# Fitting a minibinder to the strands of a BclA C-terminal domain

Binding a surface made mostly of beta strands means covering nonpolar patches without leaving the polar groups between them unpaired. This site, on a BclA C-terminal domain-containing protein from Eubacteriales, mixed small and branched side chains with an arginine and a glutamate. All structures and binding effects here came from computation, and none was measured.

Target: MPLVLRARPARLVQLALLVLLALPELPERKAPPGRLARLVLPALLAQLVPPEPQAHATNVGSQTLATTGDDASFDTNQVEEGTAITHTTSTATFTLGETGIYRVSYSVVATNTSSTGTVGVELENNSTPVPGSESQATISTTNDLATLAASVLVNVTGTATITLTSTENNVTLTEAGIVIQKLN

Starting 70-residue minibinder: MKIEIANTHVIPLVDIDGKELLTGMFNLKVDGTMDYLVLVDINLADYPDKTDEELEKIIRKKMVEEAKKQ

Modelled complex:
């Protein structure tokens, strides 16, 4: 299910089906009011399923993560749905404020402006590396670009923080994007 | 309106119920003023006889189709 602002057809069909079952328009006014009103109210509340919490943040400016363990910052919140995932612009940390399983996905364009070598990033959950989230590439000529990306699941109990963190020295990001979706 | 696809990636993911997905990721720019990270998934169980090359063609086609829905 893409985070980027488009309802999946299956979810729209589920919502439309609930509306059709809950709100027969004019004939209800002639039916016994207590019975139909009782059925309509619970179904209407089910139709108000809040959008799944999601966040999409970017930074298209240059930023240098000078030291292993430095965190990428995101200066633009493109999407923020719900309250479970929060992020302040121009900061590094995403706060996951509800128990659940989240899909965290990133894509960055990385280089080293000072030397050749490995560039790399990973996701960290409460400053602990998320397994399978590291992406690395070798820069064979300074200023050559590499793209780094991963998509992983993170299980949160209570609250957690998510950062995109350098695994090497002198990783320069020229574009960065992160998407976080609460699955359940 | 000018729509641009950049920084495409195809990444495997195993979902929480063990479902094997292939995720297409790309940046989408609309009129050069917005930059979105878009994800498109396929379930590998729906493509049991496909090679990796065929799967990549399928997911890349779906990424283009998704970008056109903007």
């Amino acid at each position: 299910m893409p985070l980027v602002l488009r309802a999946r057809p299956a979810r729209l069909v589920q919502l439309a089906l609930l509306v059709l079952l809950a709100l027969p328009e004019l004939p209800e006014r002639k039916a016994p009011p207590g019975r139909l009103a009782r059925l309509v109210l619970p179904a209407l509340l089910a139709q108000l399923v809040p959008p799944e919490p999601q966040a999409h943040a970017t930074n298209v400016g240059s930023q240098t993560l000078a030291t292993t363990g430095d965190d990428a910052s995101f200066d633009t919140n493109q999407v923020e749905e719900g309250t479970a995932i929060t992020h302040t612009t121009s900061t590094a940390t995403f706060t996951l404020g509800e128990t659940g399983i989240y899909r965290v996905s990133y894509s960055v364009v990385a280089t080293n402006t000072s030397s050749t070598g490995t560039v790399g990033v990973e996701l960290e959950n409460n400053s602990t590396p998320v397994p399978g989230s590291e992406s690395q590439a070798t820069i064979s000529t300074t200023n050559d670009l590499a793209t780094l990306a991963a998509s992983v699941l993170v299980n949160v109990t209570g609250t957690a923080t998510i950062t995109l963190t350098s695994t090497e020295n002198n990783v320069t990001l020229t574009e960065a994007g992160i998407v976080i979706q609460k699955l359940n | 309106m000018k729509i641009e696809i950049a920084n495409t990636h195809v990444i495997p993911l195993v979902d929480i119920d063990g479902k094997e997905l292939l995720t297409g990721m790309f940046n989408l720019k609309v009129d050069g003023t917005m930059d979105y990270l878009v994800l498109v998934d396929i379930n590998l169980a729906d493509y049991p006889d496909k090679t990796d090359e065929e799967l990549e063609k399928i997911i890349r086609k779906k990424m283009v189709e998704e970008a056109k829905k903007q």

Each design was made from, and compared with, the best one so far, called the reference. Mutations always refer to the binder.

## Strands 2 and 4

The first design was L13F/T33K, and the prediction was that it greatly enhanced binding. L13 had rested on target R103 and V152, while F13 also reached S151 and L153. Neither residue at 33 made steady contact, so the ring's wider coverage was the likelier cause, though it was not tested alone. This became the reference.

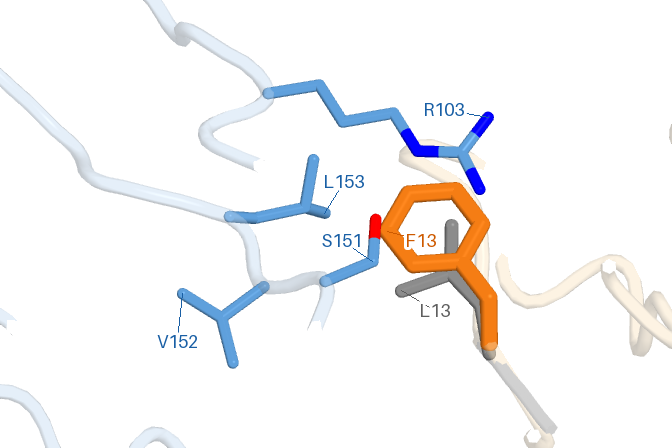
L13F beside target R103, S151, V152 and L153, with the old side chain gray, the new one orange and the target's residues blue. Here and below, any dashes link polar atoms that lie close in one sampled model; the discussion ignores those that don't recur across predictions.

D35K/Y36G/L39I made for a better predicted binder. I39 touched target V179 as well as S105, and binder L37 picked up target G177. Meanwhile, position 35 lost its backbone hydrogen bond to target Q78, and G36 gave up the tyrosine's packing against target R8, H56 and Q78. Credit could not be divided, and all three mutations were carried forward.

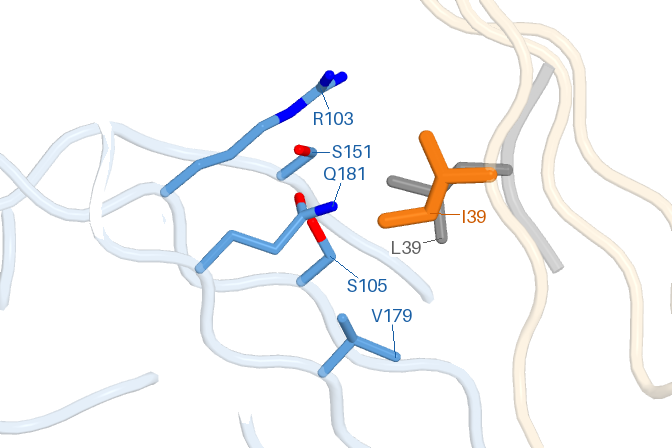
L39I with target R103, S105, S151, V179 and Q181.

With F13A/V30E, predicted binding came out far weaker than for the reference. Alanine only grazed target R103 and S151, abandoning V152 and L153, and binder I16 also left L153. Position 30 had no steady contact either way, which pointed to the missing ring.

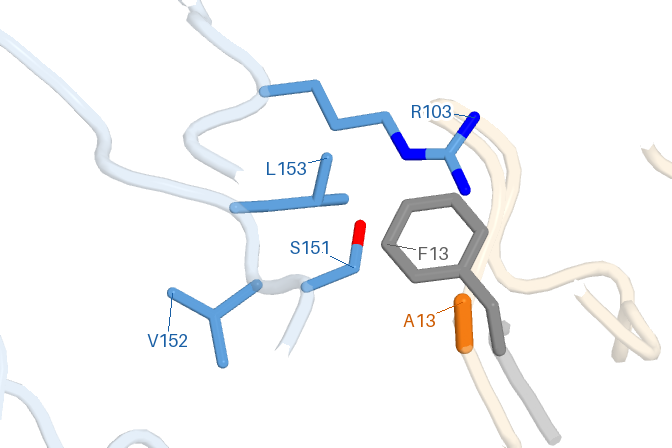
F13A with target R103, S151, V152 and L153.

## Position 37 and its neighbor

Next came L37M, and predicted affinity was roughly maintained. Methionine covered the same target residues as leucine (S105, Y106, S107, G177 and V179) and showed a backbone hydrogen bond to target H56. A flexible nonpolar chain of similar size apparently served equally well. The reference kept leucine.

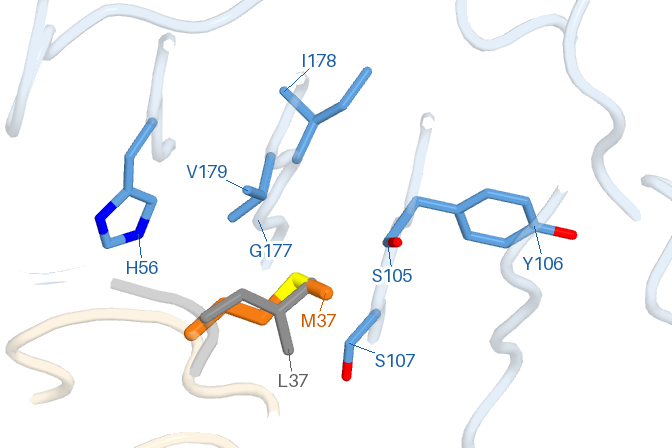
L37M with target H56, S105, Y106, S107 and G177 to V179.

With L37F/D41E, modelled binding suffered badly. F37 retained leucine's contacts and added target I178, and E41 still formed a salt bridge with target R103, so the contacts did not explain the drop. The ring might have been too bulky, or the longer acid poorly placed.

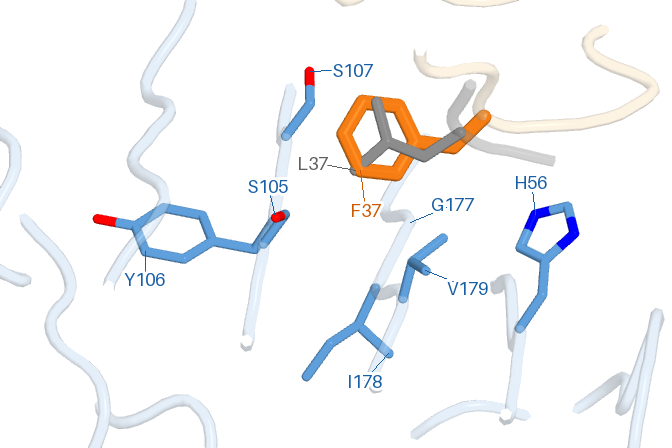
L37F with target H56, S105, Y106, S107 and G177 to V179.

L37H alone was predicted to reduce binding sharply. Histidine hydrogen-bonded to target S107 and reached I178, but lost S105. Burying a polar ring where leucine had sat probably cost more than the hydrogen bond repaid.

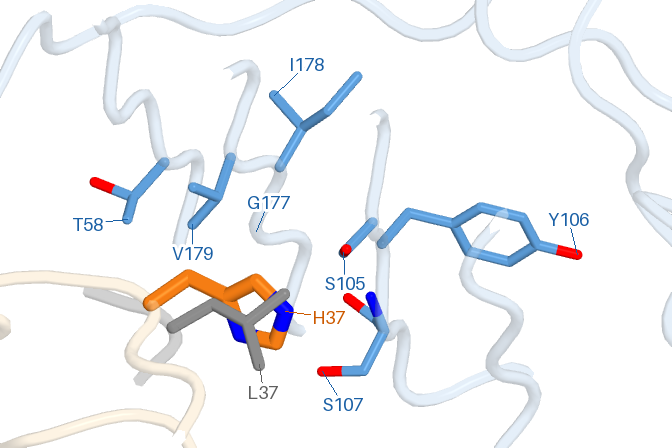
L37H with target T58, S105, Y106, S107 and G177 to V179.

G36E made for a worse binder in the model. Glycine had only brushed target T58, and glutamate made similarly faint contact with target H56, T58 and V79. It may have brought a charge to the interface with nothing to pair it, or the strand may have preferred glycine's flexibility.

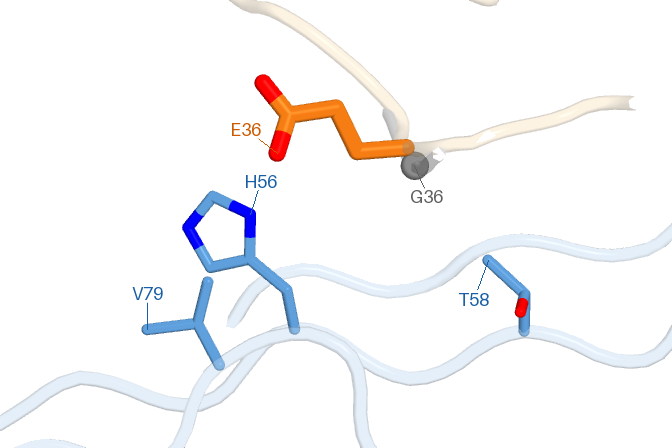
G36E with target H56, T58 and V79.

## Around the target's R103

With T23D, computed binding came out far weaker than for the reference. Threonine's hydrogen bond to target R103 became a salt bridge, and the binder shifted on the target. Binder D41 already paired with that arginine, so a second acid may have crowded it. Threonine is also generally better suited to a strand than aspartate.

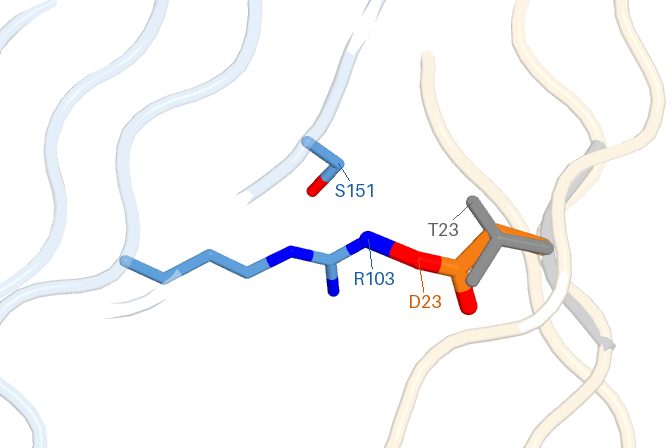
T23D with target R103 and S151, the old binder laid onto the new pose.

For F13L/K35D, which restored two starting residues, predicted affinity worsened. Leucine held target R103 and L153 but lost S151 and V152, while position 35 stayed marginal near target Q78. This fitted a preference for a large side chain at 13, although the charge reversal could have contributed.

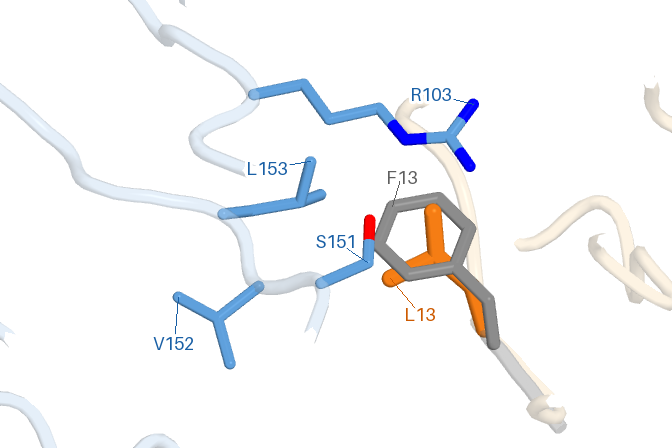
F13L with target R103, S151, V152 and L153.

With N7S/D41H, predicted binding suffered severely. The binder could no longer be placed reliably, so no new contacts could be read. N7 had lain against target T147, and D41 had paired with target R103. Histidine lacks the negative charge for that salt bridge, but either mutation could have mattered.

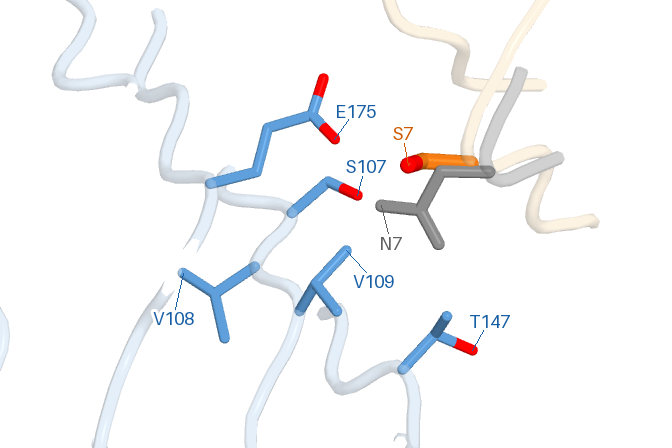
N7S with target S107, V108, V109, T147 and E175, the variant laid onto the reference's pose.

M25I/D41S was also predicted to reduce binding greatly. Again, the position of the binder became uncertain. M25 had touched target A149, which a shorter, branched isoleucine might not reach, and serine could not replace the charge facing target R103. Losing that acid was the common feature of these two designs.

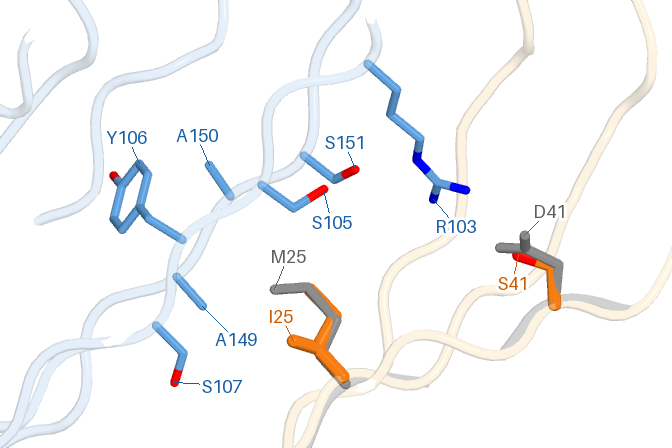
M25I/D41S with target R103, S105 to S107 and A149 to S151, the variant laid onto the reference's pose.

## Near the target's E175 and T147

K29H made for a better predicted binder. Lysine's salt bridge to target E175 gave way to a histidine that both hydrogen-bonded to the glutamate and lay against it. The binder shifted, with its N27 bonding to target S107, its M25 meeting A150 and its I16 reaching N184. The compact ring perhaps allowed a closer fit across the sheet. This became the reference.

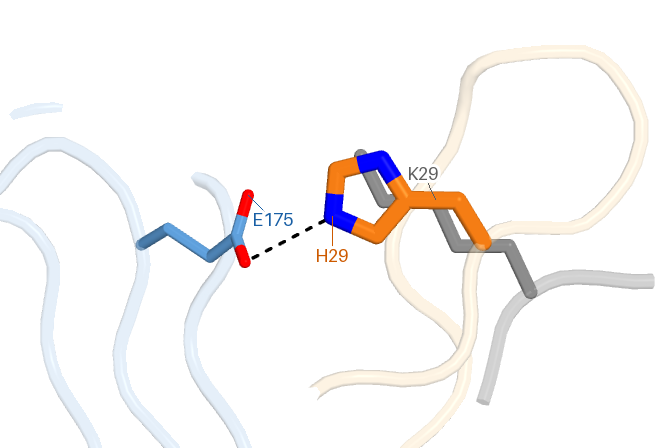
K29H beside target E175.

With N7L/H9T, modelled binding came out weaker than for that reference. N7 had been hydrogen-bonding to target S107, T147 and the V108 backbone, whereas leucine offered only packing against V109 and T147. T9 kept target A149 but lost histidine's bond to T147, and the binder moved. The added nonpolar contact seemingly did not make up for the lost hydrogen bonds.

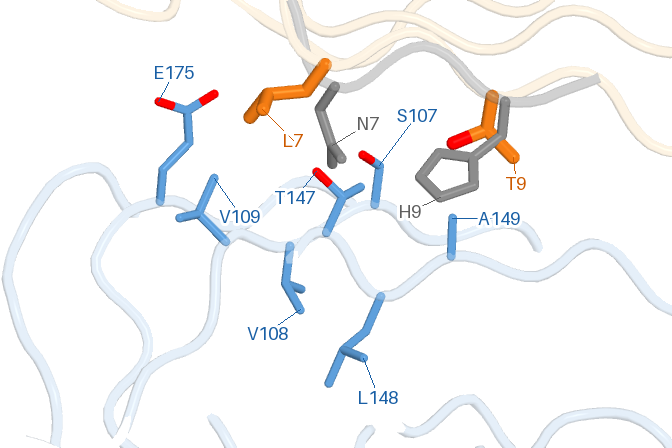
N7L/H9T with target S107 to V109, T147 to A149 and E175.

For N7E/I16Y/D41E, predicted affinity fell a long way. E7 still bonded to target T147 but not to S107 or V108, plausibly because a carboxylate cannot donate hydrogen bonds as an amide does. Y16 lost target L153, while E41 kept the salt bridge to target R103. The binder also shifted, loosening its contacts at H9 and I11, and no single mutation could be blamed.

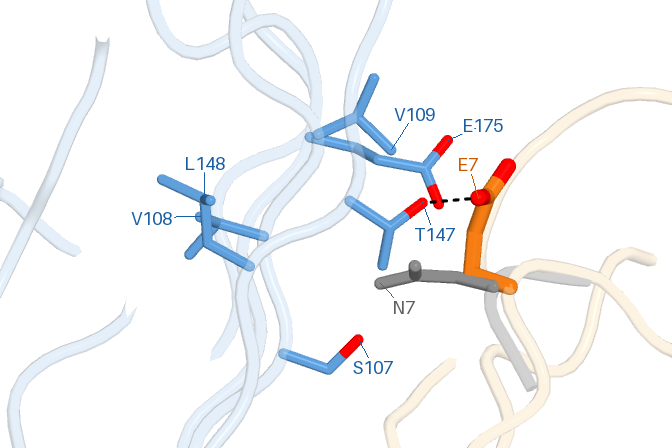
N7E with target S107 to V109, T147, L148 and E175.

## Along strand 4

With L37I/D41R, computed binding suffered heavily. No dependable binding arrangement emerged. Arginine put a positive charge where aspartate had paired with target R103, making repulsion likely. Isoleucine also changed the shape of the side chain that had covered target S105 to S107 and G177 to V179.

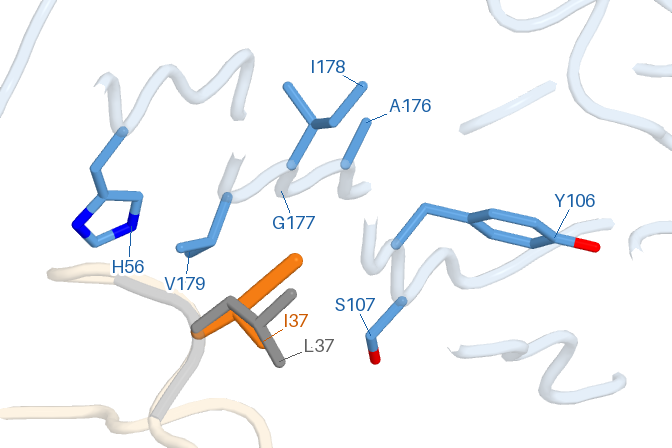
L37I with target H56, Y106, S107 and A176 to V179, the variant laid onto the reference's pose.

D15E/G36H/L37I was predicted to reduce binding drastically. H36 settled against target H56, but I37 lost both the backbone bond to H56 and the contact with target S105. Position 15 remained peripheral, near target L153. The binder shifted, and its F13 came off target R103 and S151. Branching close to the backbone at 37, or bulk at 36, may have unseated it.

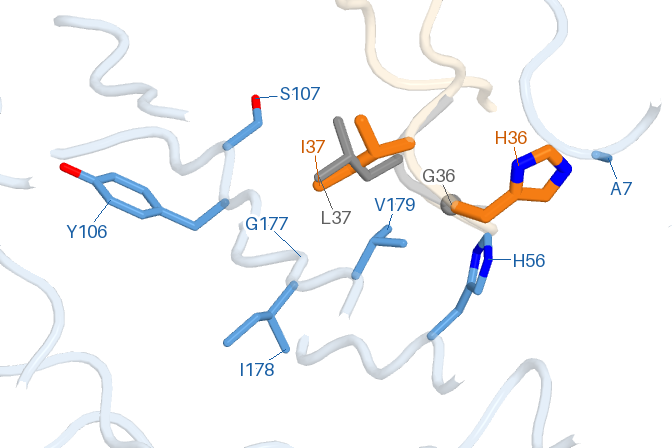
L37I/G36H with target A7, H56, Y106, S107 and G177 to V179.

## What this target wants

The best design carried L13F/K29H/T33K/D35K/Y36G/L39I. It was predicted to bind far better than the start, with a confidently modelled interface.

Final sequence: MKIEIANTHVIPFVDIDGKELLTGMFNLHVDGKMKGLVIVDINLADYPDKTDEELEKIIRKKMVEEAKKQ

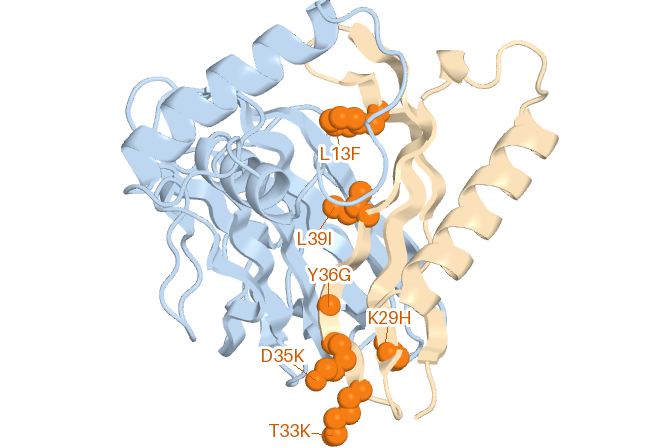
The final complex, target pale blue and binder pale orange, with side chains that differ from the start as orange spheres.

The predictions favored two nonpolar anchors on the binder: a phenylalanine at 13, spanning target R103 and S151 to L153, and leucine or methionine at 37, covering target S105 to S107 and G177 to V179. Binder I11, I16, M25, M34 and I39 supplied the surrounding packing.

Among the polar contacts, they favored binder H29 against target E175, and a neutral T23 alongside D41 at target R103. Binder N7, H9 and N27 completed the hydrogen bonding around target S107 and T147. Every design that replaced D41 or N7 was predicted to bind worse, though each carried other mutations too.

The clearest things to avoid were histidine at 37 and acids at 23 or 36, each tested alone. Combined mutations also argued, less firmly, against shrinking 13 or putting phenylalanine or isoleucine at 37. A new salt bridge or hydrogen bond did not by itself improve predicted binding, and the side chain also seemed to need the right size and shape for its place on the sheet.